# Shaping a Minibinder Against Acylneuraminate Cytidylyltransferase

The target is acylneuraminate cytidylyltransferase from Verrucomicrobiota: MLNMKVVGSVIARLGSKRLTYKNLLPYKGVPLVLRAVKFLELCPIVDQVVLSTDSELIARTCMESKAEILLRPDELAEDDVASIPVFHHIIEHFSCDVHVNYNCNFPECSPEVVAKAVALANDTGEALSVPYAIWAQTRERIFNYGNPFEINATRFEDDRIHPLDVHHMEDLLAVHRAHQPDLPDEWSRTIEKKE

The starting design is an 84-residue minibinder: MIIKKENFKITDKIVKEFKEFAKALVKDFKELLEEDDDDDDDDDEEEEEFKRILKYDLMNLPKYVLEGDPESDDYVDFIYDLLY

Here is the predicted structure of the unmutated complex.
Amino acid sequence: MLNMKVVGSVIARLGSKRLTYKNLLPYKGVPLVLRAVKFLELCPIVDQVVLSTDSELIARTCMESKAEILLRPDELAEDDVASIPVFHHIIEHFSCDVHVNYNCNFPECSPEVVAKAVALANDTGEALSVPYAIWAQTRERIFNYGNPFEINATRFEDDRIHPLDVHHMEDLLAVHRAHQPDLPDEWSRTIEKKE
Amino acid sequence: MIIKKENFKITDKIVKEFKEFAKALVKDFKELLEEDDDDDDDDDEEEEEFKRILKYDLMNLPKYVLEGDPESDDYVDFIYDLLY
């Protein structure tokens, strides 16, 4: 009935300390941040995908995607900045009725879960998956956000969110052991040829 | 600021940050493997698999960051020195 506009976002910082490169860690050969952006592009409910980042390297990593790339101002790039101010910055530049954030730590999810989260948020104002992979809010909820939004959010679980949550280097190693990709012989010979 | 993709340039700064990322990745994986290893049989297989995973991941990453030839001598030298 209504033509609802949905903005899907990935927020990613380069960071300042150990594990600062988490969003660039390759998962099955694809950087986590790029994988998340491309996933949102496959979600029919999402009308526009936005990457919010402080880093031109992260921006370059996602350059061939269809996402709009929004560089954060310096005050939103600090280590202790919460997600909601970043969401405000996104929807100020990309107007929408519902904003859905996807957490790139969860590299495997189904587009139907994103649609479910958007529908729940449109009905109740806010939906948050457990574990946090998907966070959807109406525009009105984001602009009127206050603590305690977790109390008011519609929490939901869905087994189409794969529980793998990449936080550390060892998670990447375990995934590659389970999903050993085919490696082209040319890459291996090129490196050894240098010898 | 919204990036205009047609005007975006791959700068020396971006390349330098990519190389620092690659160094950090290799360093963190090597330290992780050293901390966990008390078994001689597992050492050789884990190090070989670690190097294979890193070769695959590192050799695929340039296509997302650099538009240049990933097999250029300078890049190959850099990756080889990180792994060995």

The binder's N-terminal loop pairs with a target strand at Ile69 and Leu71. Its first two helices cover target residues around Tyr21, Pro26 and Arg60 and reach the helix bearing Met169 and Arg177, while its third lies near the target's C-terminus. All structures and binding changes described here are computational predictions, not experimental observations. Each trial mutates the current lead, meaning the best binder up to that point.

## The second and third helices

The first trial puts arginine in place of Tyr64 and alanine in place of Leu66. The tyrosine rests against target Val30, Pro31, Leu34 and Thr61, whereas the leucine only grazes target Arg60. Computed binding goes down. Neither new residue keeps a steady contact, and the binder shifts. A charged side chain probably suits this largely nonpolar patch poorly, though the two mutations cannot be separated.

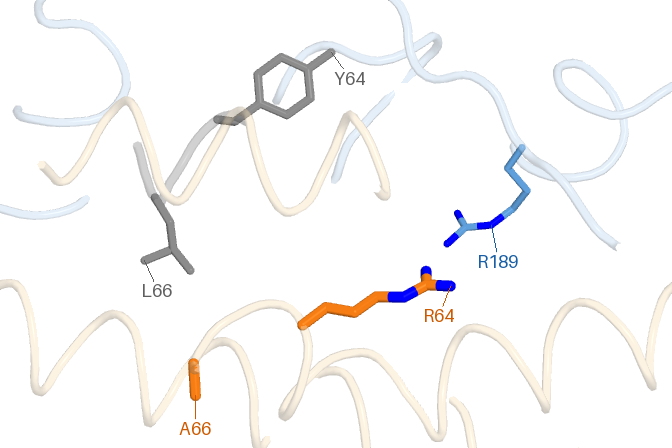
Arginine in place of Tyr64 and alanine in place of Leu66, with the old binder overlaid on the new pose, old side chains gray, new ones orange and target Arg189 blue. Here and below, any dashes link polar atoms that lie close in one sampled model; some don't hold up in repeat predictions, and the text doesn't count them.

Next come threonine in place of Glu46, which forms a salt bridge with target Arg177, and tyrosine in place of Asp77, which has no steady partner. The variant is inferior by the score. Neither replacement engages the target, and in the shifted pose binder Ile53 and Asp57 lose target His176, which may account for the decline.

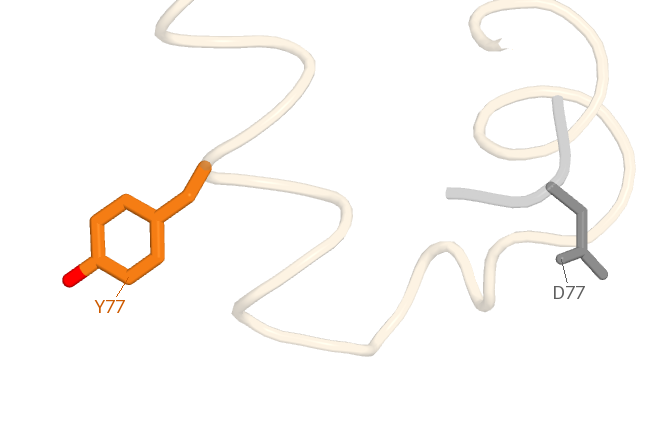
Tyrosine in place of Asp77, with the old binder overlaid on the new pose and no target residue near enough to draw.

The third trial combines leucine in place of the same Glu46 with asparagine in place of Tyr80, which leans on target Lys194. Computed binding holds about level, and the starting design remains the current lead. Leu46 lies against target Arg177 while Asn80 makes no lasting contact, suggesting that neither original interaction is essential.

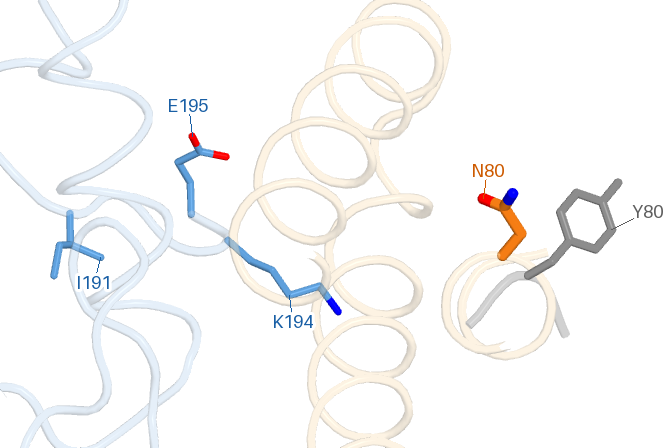
Asparagine in place of Tyr80, beside target Ile191, Lys194 and Glu195.

Leucine in place of Glu46, the partner of target Arg177, is then tested alone. Again the score hardly moves, and the mutation is not kept. The leucine touches target Leu173 and Arg177, so nonpolar packing may roughly repay the lost salt bridge.

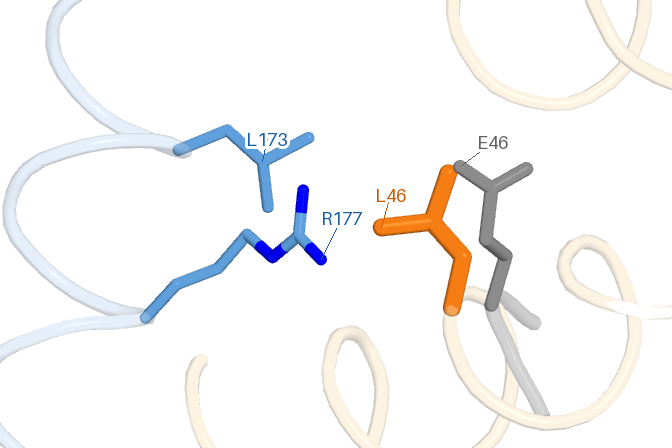
Leucine in place of Glu46, beside target Leu173 and Arg177.

## The N-terminal loop and the edge near target Arg177

The fifth trial places leucine in place of Ile2, which sits against target His93 and Phe94. Computed binding goes up, and this variant becomes the current lead. Leu2 retains only Phe94, so its own contacts do not explain the gain. Packing elsewhere may contribute, as binder Phe18 reaches target Leu57 and binder Leu54 reaches target Met169.

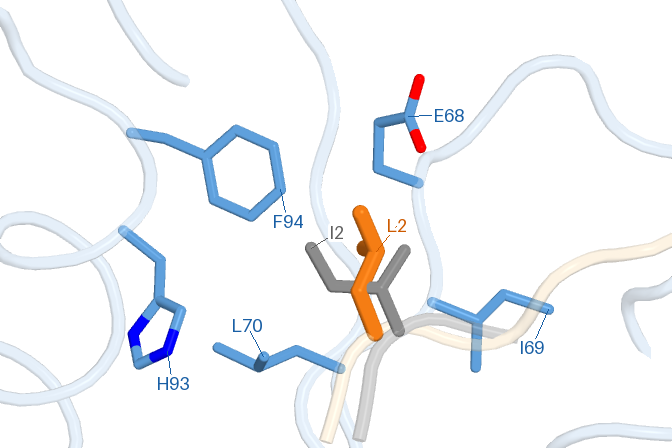
Leucine in place of Ile2, with target Glu68 to Leu70, His93 and Phe94.

Glutamine in place of Glu46 follows, together with tyrosine in place of Ser72. In the current lead, Glu46 makes a backbone hydrogen bond to target His176, and Ser72 has no steady contact. The pair is superior by the score, and both mutations are carried forward. Gln46 settles against target Arg177 and Gln180, while Tyr72 remains unengaged. A neutral amide plausibly fits this polar edge, but neither mutation can be credited alone.

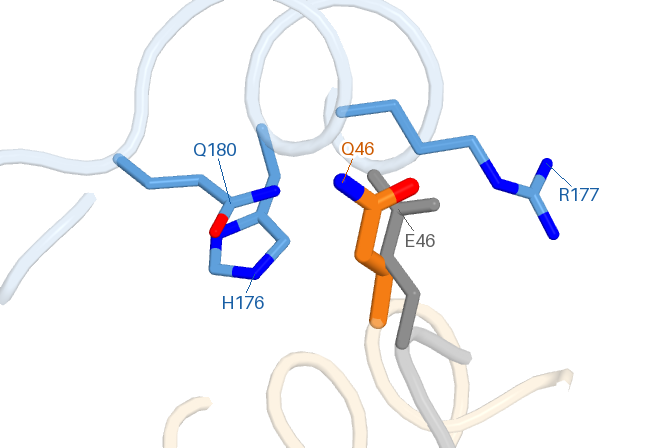
Glutamine in place of Glu46, beside target His176, Arg177 and Gln180.

The seventh trial introduces leucine in place of Ile3 and proline in place of Ile14. Ile3 pairs its backbone with target Ile69 and nestles against that residue and Leu71; Ile14 touches target Glu56. Computed binding goes down sharply. Leu3 only brushes the target, Pro14 loses contact, and the shifted binder gives up hydrogen bonds from its Met1 and Lys5. Either mutation could be responsible, since leucine favors an extended backbone less than isoleucine does and proline disrupts helices.

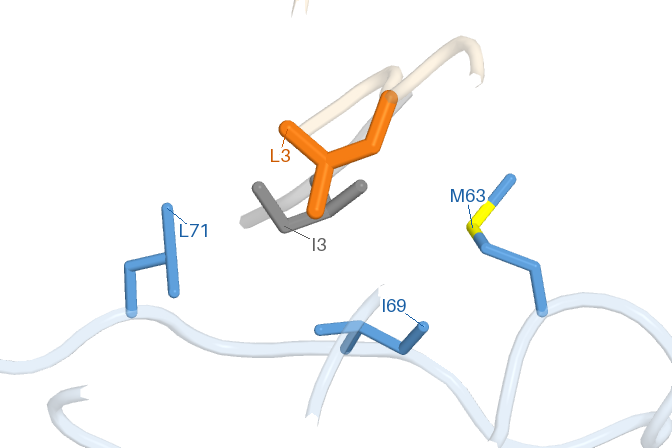
Leucine in place of Ile3, with target Met63, Ile69 and Leu71.

## The central face and its margins

The next mutations are glutamine in place of Glu47 and leucine in place of Tyr64. The glutamate touches target Leu173 and forms a salt bridge with Arg177; the tyrosine now lies on target Gly29 and Pro31, hydrogen bonding to the glycine's backbone. By the score, the result is inferior. Gln47 scarcely reaches Arg177, and Leu64 keeps only Pro31. Each mutation removes a polar interaction, and either loss may matter.

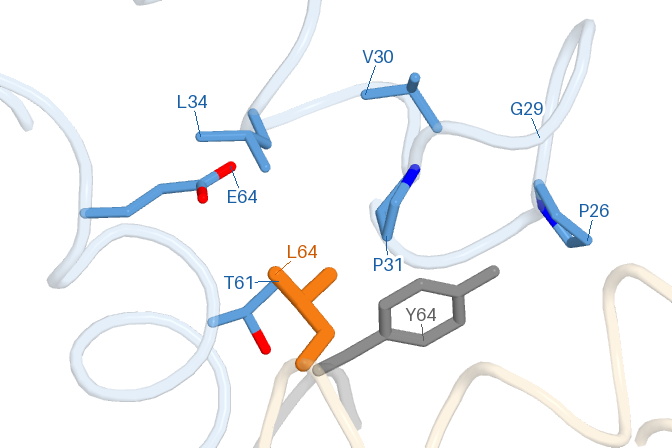
Leucine in place of Tyr64, among target residues including Gly29, Pro31 and Leu34.

The ninth trial has tyrosine in place of Met1, whose backbone pairs with target Leu71, and phenylalanine in place of Asp28, which touches target Met169. Computed binding goes down. Both rings preserve the old contacts and add packing, Tyr1 on target Leu71 and Phe28 on target Glu170. However, binder Glu47, Glu49 and Tyr56 lose contacts, so accommodating the extra bulk may cost more than it yields.

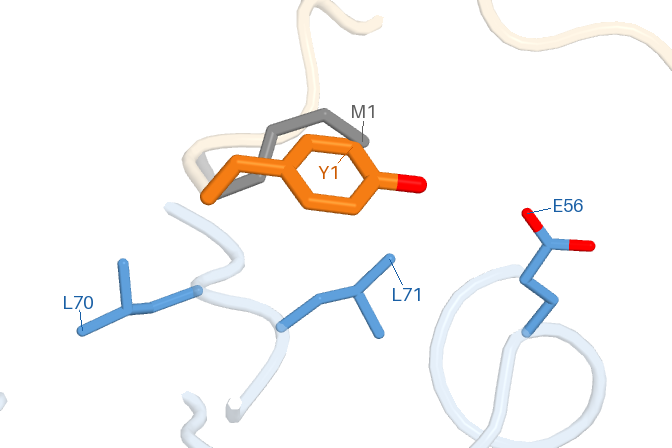
Tyrosine in place of Met1, with target Glu56, Leu70 and Leu71.

Tyrosine in place of Lys63 alters a position with no steady target contact. This design is inferior by the score. Tyr63 hydrogen bonds to the backbone of target Arg189 and Thr190 and lies along Arg189 and Lys193. The pose shifts, though, and binder Phe8, Asp28 and Glu49 lose interactions, which probably outweighs the new attachment.

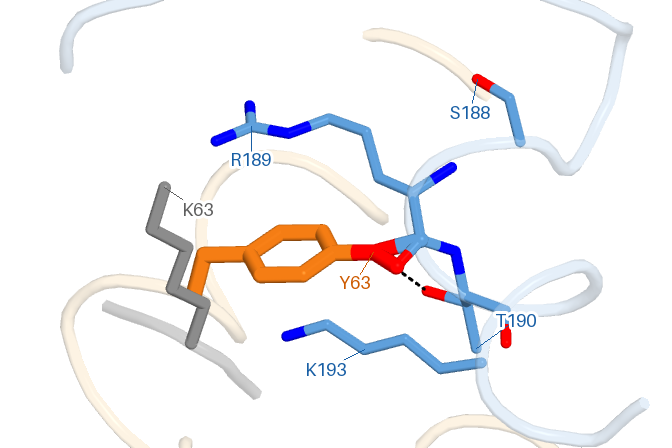
Tyrosine in place of Lys63, beside target Ser188, Arg189, Thr190 and Lys193.

The eleventh trial pairs isoleucine in place of Phe29 with leucine in place of Val65. Phe29 touches target Met169, while Val65 fits among target Leu57, Arg60 and Thr61 and makes a backbone hydrogen bond to that arginine. Computed binding goes down by a wide margin. Ile29 still meets Met169, but Leu65 loses the hydrogen bond and merely skims the surface. The site may require a compact side chain, although the valine mutation is not isolated.

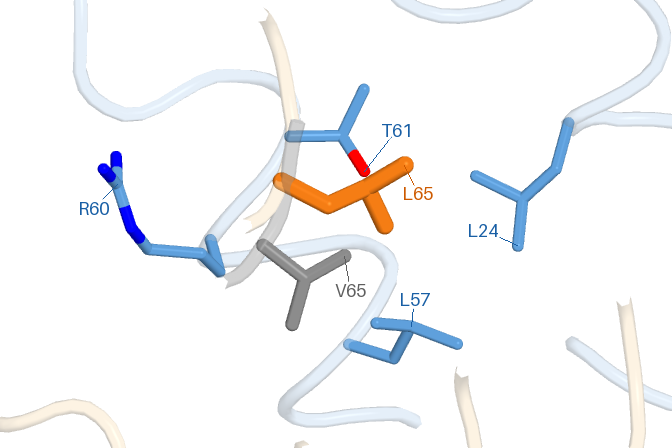
Leucine in place of Val65, with target Leu24, Leu57, Arg60 and Thr61.

Lysine in place of Glu35, which has no steady partner, is tried with glutamate in place of Asp44, which forms a salt bridge with target Arg177. The score is essentially unchanged, and the current lead stands. Lys35 gains a salt bridge to target Glu170 as position 44 loses its own, so the effects may cancel.

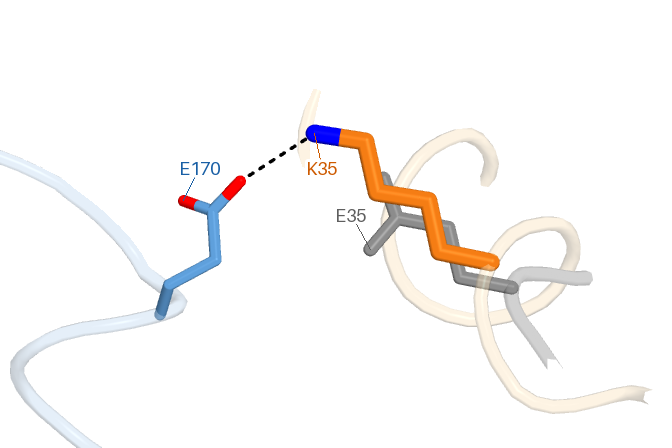
Lysine in place of Glu35, beside target Glu170.

The thirteenth trial uses lysine in place of Ala24, which touches target Tyr21, and arginine in place of Tyr56, which rests on target Trp187 and Ile191. Computed binding stays much the same, and neither mutation is retained. Lys24 keeps the contact with Tyr21, while Arg56 disengages. New packing elsewhere, including binder Leu61 on target Pro26, may compensate.

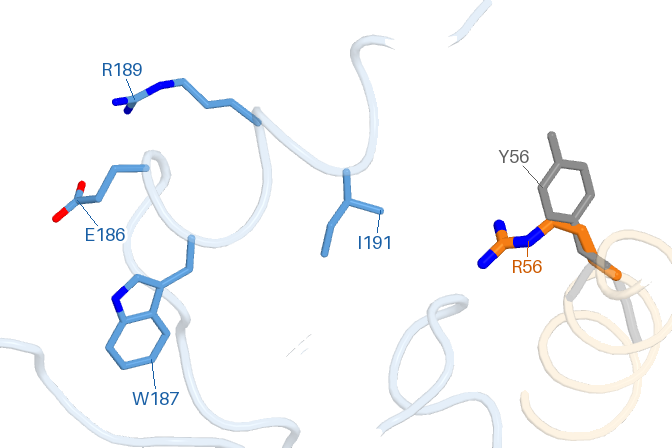
Arginine in place of Tyr56, near target Glu186, Trp187, Arg189 and Ile191.

## The surface between target Pro26 and His176

Glycine in place of Arg52 is next combined with tryptophan in place of Asp57. The arginine has no steady contact; the aspartate touches target Pro26 and hydrogen bonds to the backbone of target Gly29. Computed binding goes up, and both mutations enter the current lead. In a shifted pose, Trp57 lies against target Leu25, Pro26, Met169, Leu172, Leu173 and His176, and hydrogen bonds to the histidine. The broad indole appears to fill a mostly hydrophobic pocket that aspartate cannot, though Gly52, itself without contacts, may also contribute.

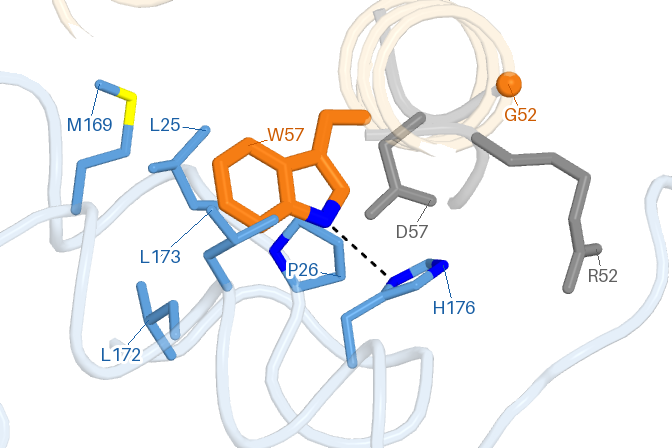
Tryptophan in place of Asp57 and glycine in place of Arg52, with the old binder overlaid on the new pose and target Leu25, Pro26, Met169, Leu172, Leu173 and His176 drawn.

The fifteenth trial sets methionine in place of Trp57, the occupant of that pocket. The variant is far inferior by the score. Met57 reaches only target Pro26, and the binder moves again. This single mutation isolates the tryptophan's importance and suggests that hydrophobicity is insufficient without the ring's size, shape or hydrogen bond.

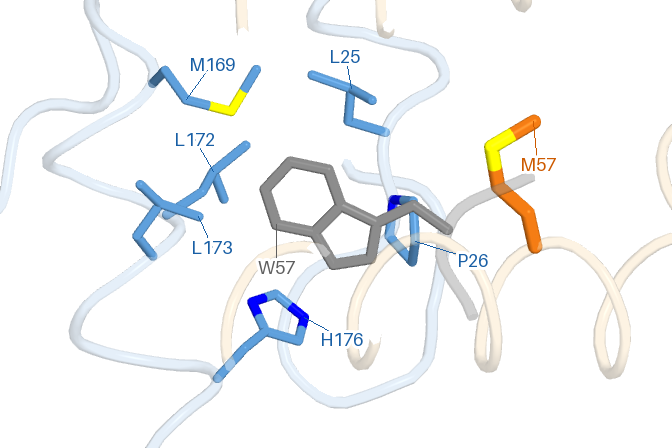
Methionine in place of Trp57, with target Leu25, Pro26, Met169, Leu172, Leu173 and His176.

## The interface as a whole

The best design overall comes from the fourteenth trial: MLIKKENFKITDKIVKEFKEFAKALVKDFKELLEEDDDDDDDDDEQEEEFKGILKYWLMNLPKYVLEGDPEYDDYVDFIYDLLY

It carries Leu2, Gln46, Gly52, Trp57 and Tyr72, and its computed binding is far above that of the starting design.

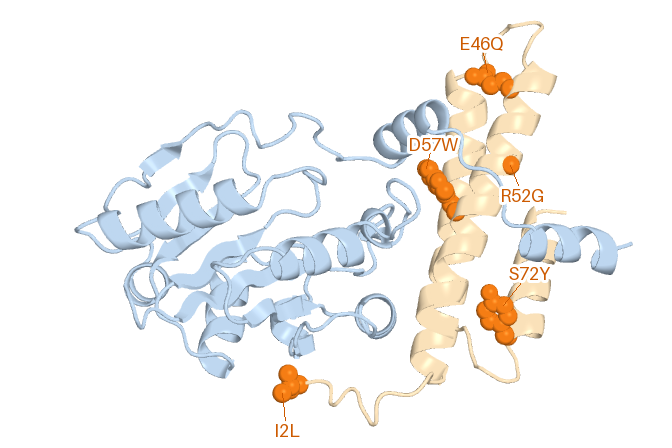
The whole final complex, with the target pale blue, the binder pale orange and side chains that differ from the start shown as orange spheres.

The predictions favor tryptophan at binder position 57, spanning the pocket from target Leu25 to His176. They also favor an extended N-terminus paired with target Ile69 and Leu71, with leucine at position 2. On the less certain evidence of paired mutations, they prefer β-branched Ile3 and Val65, a helix-compatible residue at position 14, and Tyr64 against target Gly29 and Pro31. Binder Phe8, Glu17 and Phe21 also support the modelled interface, although no trial varies them.

Peripheral positions appear more forgiving: position 46 accepts leucine or glutamine, and exchanging one salt bridge for another brings no predicted gain. The predictions argue against methionine at position 57 and, more tentatively, against proline in the first helix, a larger residue at 65 or loss of the ring at 64. They also discourage aromatic additions at 63, or at 1 and 28 together, where new local contacts come with losses across the rest of the interface.